Binder design against a phage head-tail adapter protein

The target is a phage head-tail adapter protein from bacteria.

Target sequence: MNKEWSEKNKEIQKLLSKEATFGEAIKKLIEFREELFQQITWIVEGYPEDAFYQLPFAGAEGYHSKTLAYSVWHIFRIEDIVAHEMIAEDEQILFREKFLEKTASPIITTGNELEGDDIAEFSKKLNVQELYLYAKAVKESSDKILLQLQYKDLKRKFGEDTRQKLIESKCVSIDENAFWLIDYWCGKDVKGLIQMPFSRHWIMHIEAMLRIKNRL

Starting minibinder: MRIDDDFIEMLRGMDKDELRQFFREIMRRQGGGDDDDFDFDELADRFFDLFFDDDDDDPVDLFYFLLKYR

Modelled complex:
């Protein structure tokens, strides 16, 4: 199963690079995101709520030193920010649909500033069912944004106004482990943003979640 | 490990095989568990292939995501 994900991602990137195949690329990207999201759905359906704040690889760093709840929060917070603050230039789903309150999250950030036991403590505060509904709402909103793009939109770049907007949102922590995201995103065009937060980033964290769940 | 200008310059001086081996090593060190028989090299290769399927990809992006998710 997982071996095919890098090949599908590669195919979609090739199709995105050509105007003649752009429409096909967007359709395949949305289908692939549905396949990836199904992994999250099965995890949420297959595990009790208290599994979502367990930290089974506490000695790890990076992708594996997380909880299931943190990984879902992190994937979709980043996508919500990029899709809505940068691409659509409208209100994030977190606020528009009241998911900050519904999930009971103590943060609005991407979570990159959290480490170790703070990740587990954060995860314990989350309402897992509302977190899943938040993730689903972001995926659906992003899919609508993707369907509205034209090929020429892929070359759109972002300037200092966008950088300041992201800083002022407070959705990216000033912690050095988080703040680099702003310059990373603003250094990309729309094509680069679609290639990472909307698919590659999902793949990387979902693979880690599959390892995490297998230890639970 | 910090991502500064010297680290970025080092990455840009590596060929694709050197980058793959460096990425594998970092994935092994970050894995944190040896009793689940997890194949870090196989995972690292699949993640590496997400970024290096053509010449347009920047290796710095991959290592930002690897090192900043500590």
């Amino acid at each position: 199963m997982n071996k095919e994900w890098s090949e599908k991602n590669k195919e979609i990137q090739k199709l995105l690079s050509k105007e003649a195949t752009f429409g096909e690329a967007i359709k395949k990207l949305i289908e692939f995101r549905e396949e990836l999201f199904q992994q999250i759905t099965w995890i949420v359906e297959g595990y009790p709520e208290d599994a979502f704040y367990q930290l089974p690889f506490a000695g790890a760093e990076g992708y594996h030193s997380k909880t299931l709840a943190y990984s879902v929060w992190h994937i979709f917070r980043i996508e919500d920010i990029v899709a809505h603050e940068m691409i659509a230039e409208d209100e994030q789903i977190l606020f528009r649909e009241k998911f900050l309150e519904k999930t009971a999250s103590p943060i609005i950030t991407t979570g990159n500033e959290l480490e170790g036991d703070d990740i587990a403590e954060f995860s314990k505060k989350l309402n897992v069912q509302e977190l899943y509904l938040y993730a689903k709402a972001v995926k659906e909103s992003s899919d609508k944004i993707l369907l509205q793009l034209q090929y020429k939109d892929l070359k759109r770049k972002f300037g200092e106004d966008t950088r300041q907007k992201l800083i002022e949102s407070k959705c990216v922590s000033i912690d050095e482990n988080a703040f680099w995201l702003i310059d990373y995103w603003c250094g990309k065009d729309v094509k680069g943003l679609i290639q990472m937060p909307f698919s590659r980033h999902w793949i990387m964290h979902i693979e880690a979640m599959l390892r995490i769940k297998n230890r639970l | 490990m910090r991502i500064d200008d010297d680290f970025i310059e080092m990455l840009r001086g590596m060929d694709k095989d050197e980058l793959r081996q460096f990425f594998r090593e970092i994935m092994r060190r970050q894995g944190g568990g040896d009793d689940d028989d997890f194949d870090f090299d196989e995972l690292a290769d699949r993640f590496f292939d997400l970024f290096f399927d053509d010449d347009d990809d920047d290796p710095v992006d991959l290592f930002y995501f690897l090192l900043k998710y500590r």

All structures here are predictions, and every binding outcome is computed from them rather than measured.

Step 1 makes the edits D35N/F51R, and predicted binding is greatly reduced. In the starting binder, loop residue D35 forms a salt bridge with target R215, while F51 in helix 3 rests against target M196, R200 and M204. The variant cannot be placed reliably, but losing an ion pair and putting a positive charge beside target R200 are both plausible costs. The starting design stays.

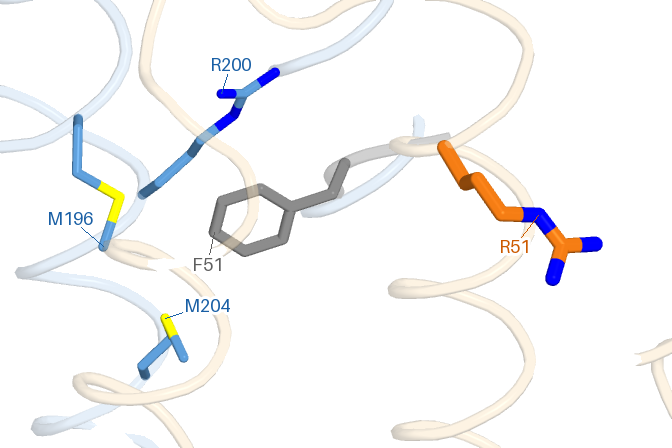
F51R laid onto the earlier pose, with the old side chain gray, the new one orange, and target M196, R200 and M204 blue. Here and below, any dashes link polar atoms that lie close in one sampled model; only those that persist from model to model count as bonds in the text.

Step 2, D35K/D36E, underperforms in silico and is dropped. These loop aspartates pair with target R215 and R211, respectively, and D36 also touches target F57. The variant's position is uncertain, so repulsion between the new lysine and the arginines is only a possible explanation.

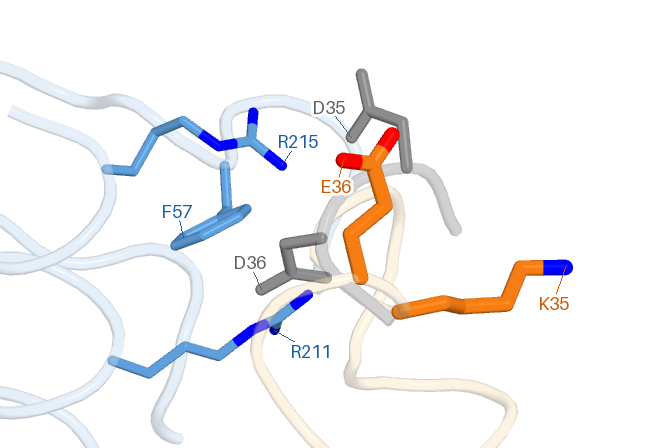
D35K/D36E laid onto the earlier pose, with target F57, R211 and R215.

Step 3 tries Y64R in helix 4, and predicted binding is essentially unchanged. Tyrosine and arginine both lie against target W180, perhaps because each offers a flat group to the indole ring. A new salt bridge from binder D34 to target R215 brings no evident net gain, and Y64 stays.

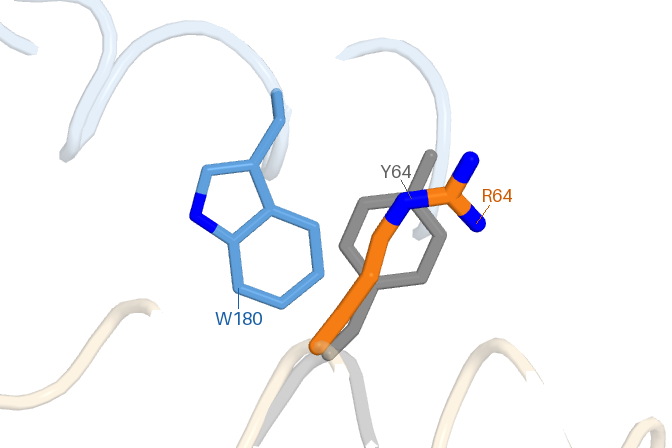
Y64R beside target W180.

With R70Y in step 4, the modelled interface improves. The binder's terminal residue gives up a salt bridge with target E61, and the tyrosine only grazes target N112 and H205, which does not explain the gain. A shift elsewhere may matter: binder F40 meets target H64 and the binder's Y69 backbone hydrogen-bonds to target N112, although binder D36 loses its contacts. This becomes the best design so far.

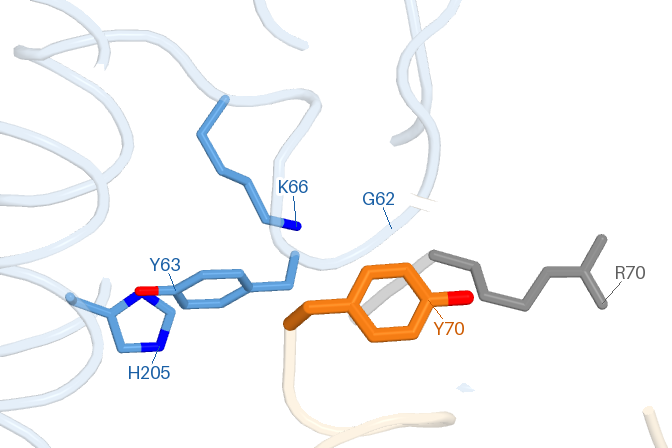
R70Y with the old binder laid onto the new pose, near target G62, Y63, K66 and H205.

Step 5, L50A/Y70F, is computed to be strongly unfavorable and is discarded. L50 in helix 3 sits among target S6, N9, R200 and I203, whereas binder Y70 makes little contact. No dependable pose emerges. Alanine may leave the leucine's space unfilled, but that cannot be separated from losing the tyrosine hydroxyl.

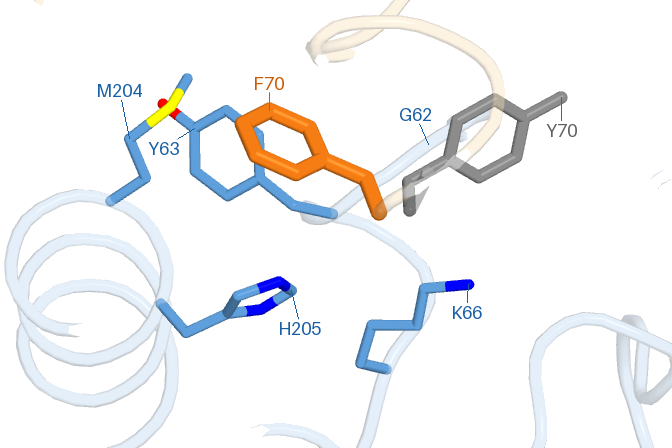
Y70F with target G62, Y63, K66, M204 and H205.

Step 6 introduces F47V in helix 3, and predicted binding is reduced. Phenylalanine spans target Y63, M204 and E207, while valine reaches only M204. The short, branched side chain probably fills this site less well and is also less suited to a helix. The edit is not kept.

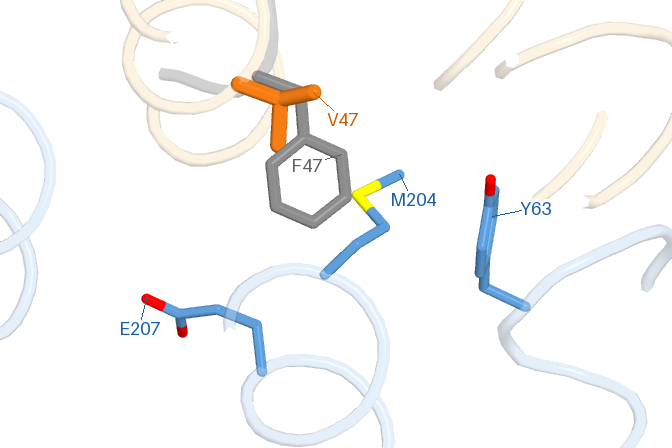
F47V among target Y63, M204 and E207.

In step 7, D49Y/Y70K is less likely to bind, by the model. Y49 in helix 3 gains packing against target S6, E7 and K10, where aspartate made little contact. At the tail, K70 only brushes target H205, and the binder's backbone bond from Y69 to target N112 disappears, as does its F40 contact with target H64. These losses may outweigh the added packing, and neither edit is retained.

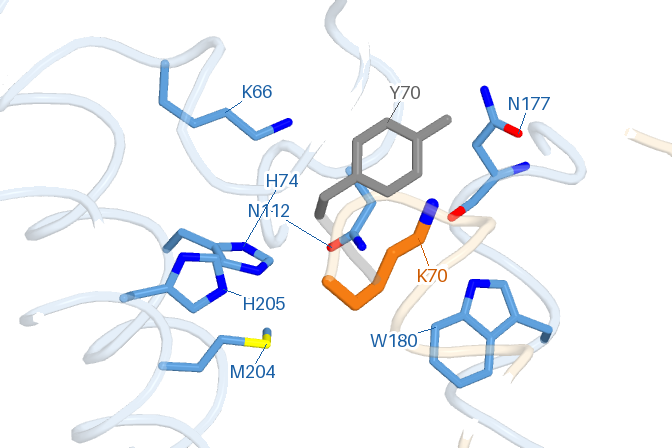
Y70K with nearby target residues including K66, H74, N112 and H205.

Step 8 makes F38I/F40R, and the modelled interface deteriorates. In the loop, I38 keeps contact with target R211 and adds H64. In helix 3, R40 trades aromatic packing against those same residues for a hydrogen bond to the target's E61 backbone. Binder Q30, G31 and D35 also lose polar contacts, suggesting that the surrounding segment is disturbed. Both phenylalanines stay.

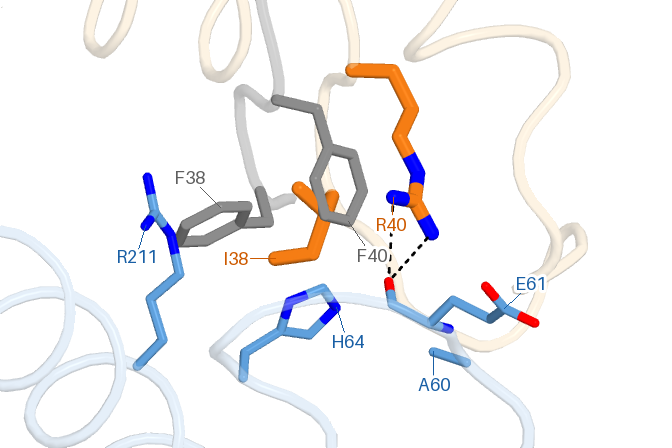
F38I/F40R with target A60, E61, H64 and R211.

Step 9, R46F/F47L in helix 3, outperforms the best design so far in silico. R46 formed a salt bridge with target E207, whereas F46 lies across target M1, N2, I203 and E207. L47 loses target E207 but holds both Y63 and M204, which valine could not. Binder E42 and L43 also reach target M1. Broader nonpolar packing plausibly repays the lost ion pair, though neither edit is tested alone. Both are carried forward.

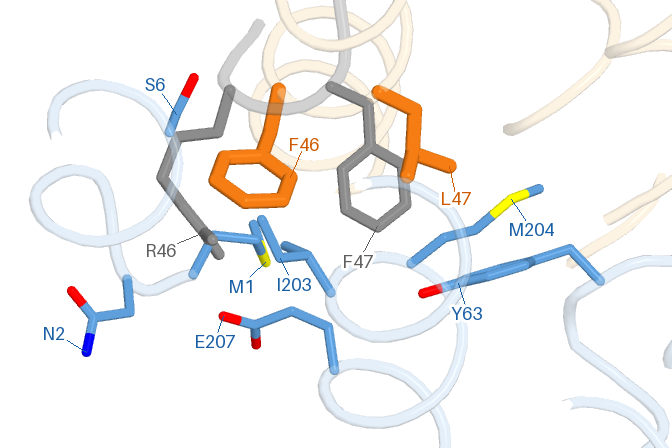
R46F/F47L with target M1, N2, S6, Y63, I203, M204 and E207.

Step 10 tests Q30K/E42L, and predicted binding is sharply reduced. K30 in helix 2 keeps the backbone hydrogen bond to target E61 and adds a salt bridge with it, while L42 in helix 3 still touches target M1. Binder M27 and F40 lose target H64, and binder K68 loses target N177, but the contacts do not readily explain so large a drop. The pair is discarded.

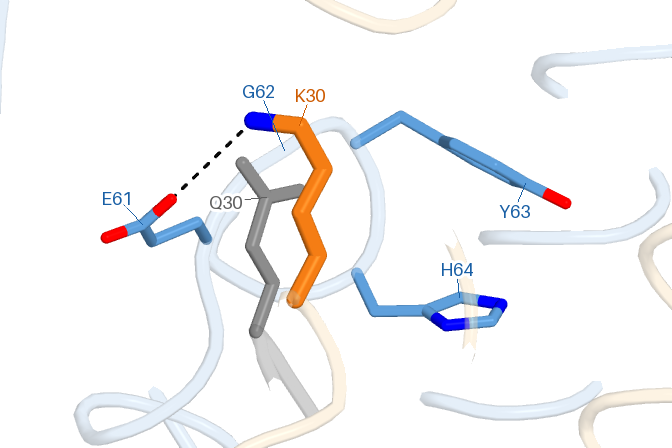
Q30K beside target E61, G62, Y63 and H64.

Step 11, G31A/Y69G, is computed to be favorable. A31 in helix 2 settles against target H64, which glycine hardly reached. At the binder's tail, G69 gives up the tyrosine's contacts with target I78, W180, L181 and H201 and makes a backbone hydrogen bond to target N112. Binder Y70 now meets target Y184 and M196, so removing one ring may make room for its neighbor, although the alanine could also contribute. Both edits are kept.

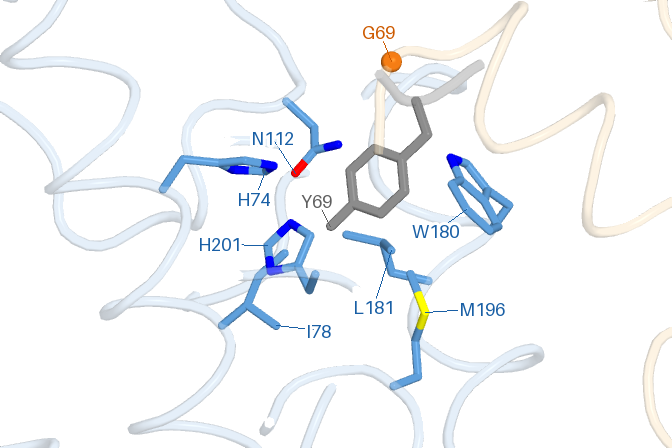
Y69G with target H74, I78, N112, W180, L181, M196 and H201.

With K68R in step 12, predicted binding stays about level. Either side chain at this helix 4 position pairs with target E176 and touches W180. Arginine adds packing against target E176 and N177, apparently with little benefit, and K68 remains.

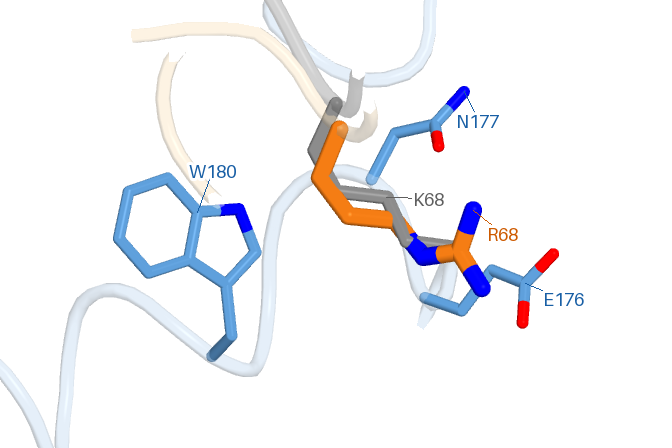
K68R next to target E176, N177 and W180.

Step 13 introduces L47R, which underperforms in silico. Arginine keeps target Y63 and forms a salt bridge with E207, but loses the leucine's contact with target M204. Binder M27 and A31 also let go of target H64. An ion pair seems a poor substitute for nonpolar packing here, and L47 stays.

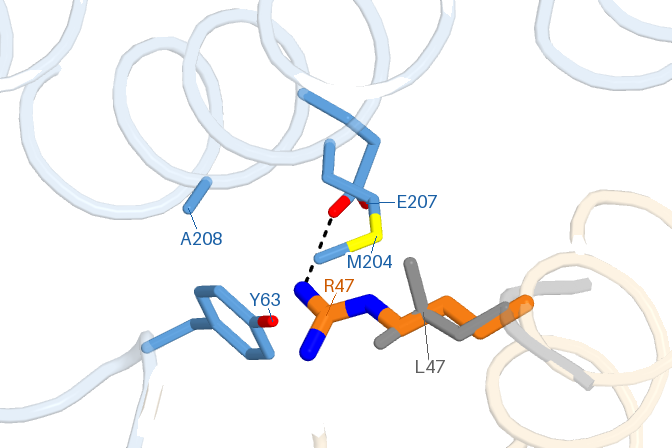
L47R among target Y63, M204, E207 and A208.

Step 14 makes D34N/G69D, and predicted binding is improved. Loop residue D34 was only marginally in contact, while N34 rests against target F57 and hydrogen-bonds to the target's A58 backbone. D69 retains the backbone bond to target N112, adding contact with target G62 and a salt bridge with K66. Binder D35 loses its salt bridges as binder D37 takes over target R215. This is now the best design so far.

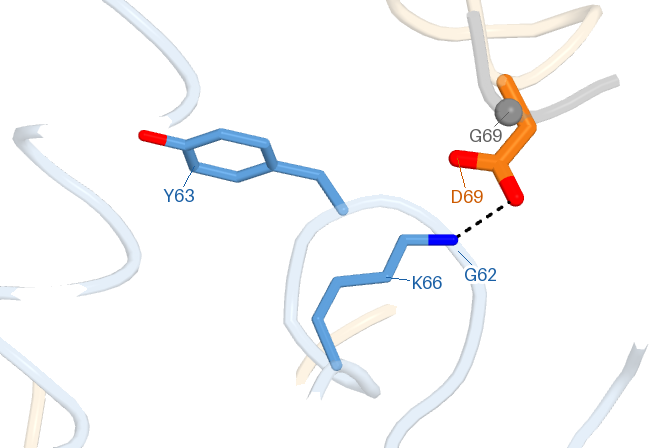
G69D with target G62, Y63 and K66.

Step 15 applies D69G alone, and the modelled interface deteriorates. Glycine preserves the backbone bond to target N112 but loses target G62 and the K66 salt bridge. Since binder N34 is still present, the comparison shows that the aspartate itself contributes in the model, probably through its charge. D69 is retained.

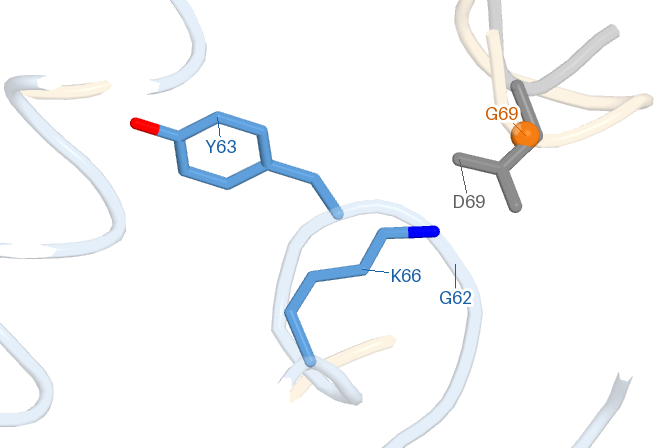
D69G beside target G62, Y63 and K66.

Step 16, F51N/D69G, is computed to be unfavorable and is set aside. The salt bridge with target K66 is lost again, and N51 scarcely reaches target M196, R200 and M204, which phenylalanine covered. A small polar group probably suits that patch poorly, but D69G is already unfavorable alone, so the cost of F51N is unresolved.

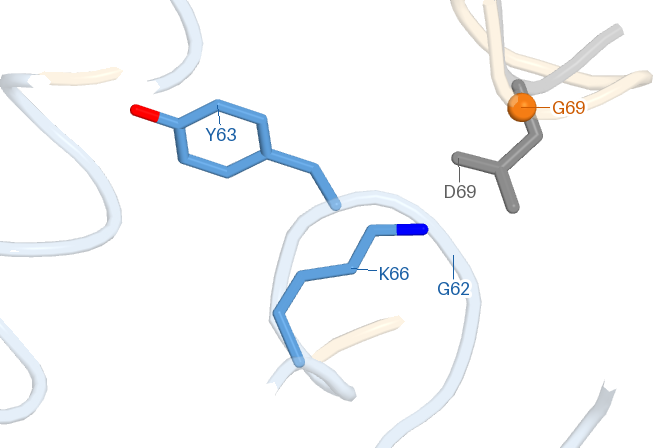
The D69G edit of this pair, with target G62, Y63 and K66.

In step 17, E42D/Y70R reduces predicted binding. The shorter D42 still touches target M1 but loses the hydrogen bond to its backbone. In the best design so far, binder Y70 is surrounded by target I78, W180, L181, Y184, W185, M196 and H201, and hydrogen-bonds to W185. Arginine instead lies against G62, Y70 and E115 of the target, pairing with E115. Vacating the largely hydrophobic pocket is a likely cost, and neither edit is kept.

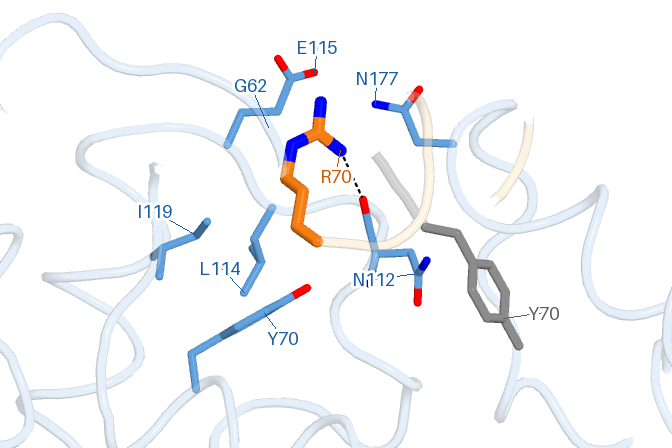
Y70R with the old binder laid onto the new pose, near target residues including G62, Y70, N112 and E115.

Step 18, A31H/D69Y, is far less likely to bind, by the model. H31 contacts target H64, which alanine now only skims. Y69 abandons target K66 and N112 for target I78, W180, L181 and H201, where it may compete with binder Y70. Binder N34 and D37 also lose target F57. The share of each edit is unknown, and both are rejected.

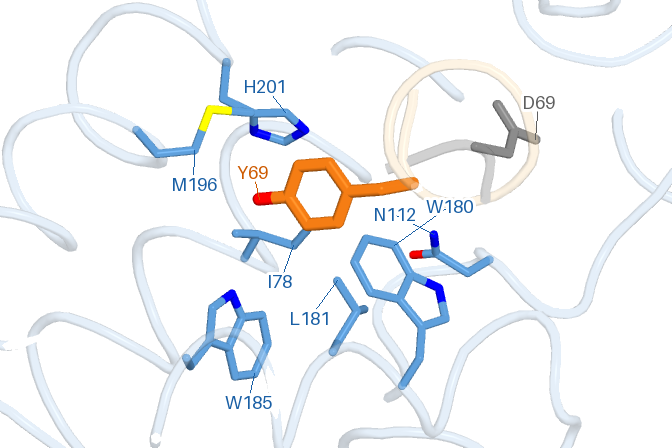
D69Y with target I78, N112, W180, L181, W185, M196 and H201.

The best design overall comes from step 14 and carries G31A/D34N/R46F/F47L/Y69D/R70Y. Its predicted binding is greatly improved over the start, and its interface is modelled with confidence.

Final sequence: MRIDDDFIEMLRGMDKDELRQFFREIMRRQAGGNDDDFDFDELADFLFDLFFDDDDDDPVDLFYFLLKDY

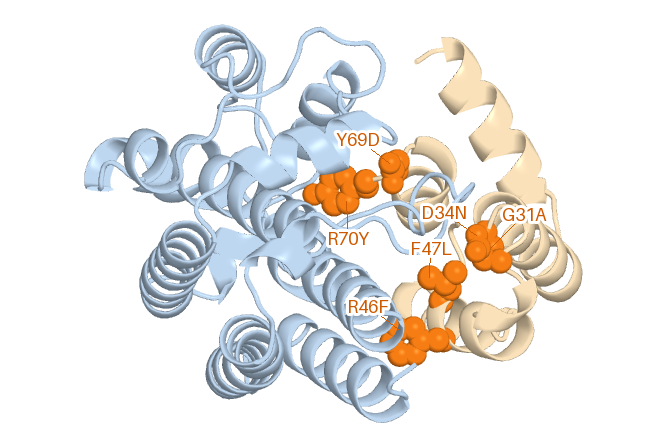
The whole final complex, with the target pale blue, the binder pale orange, and side chains that differ from the start as orange spheres.

The predictions favor a binder whose tail places a single aromatic ring, Y70, in the target pocket lined by I78, W180, L181, Y184, W185, M196 and H201. Beside it they favor aspartate at binder position 69, paired with target K66. On helix 3, they favor substantial hydrophobic side chains, F46, L47, L50 and F51, covering the target's N-terminal segment and its surface from M196 to E207. Within this group only position 47 is tested alone, and there both valine and arginine reduce predicted binding.

Around this core, the favored design keeps binder F38 against target F57, H64 and R211, an acidic loop residue near target R215, and backbone hydrogen bonds from helix 2 to target E61 and H64. Binder positions 64 and 68, both against target W180, each tolerate arginine without a predicted gain.

The predictions argue against shrinking or charging the hydrophobic face of helix 3 and against removing the acid at binder position 69. On the evidence of paired edits, they also disfavor a second aromatic ring at 69, a basic residue at 70, and the Q30K/E42L combination. A new salt bridge is not enough to recommend an edit against this target, especially when it comes at the expense of nonpolar packing.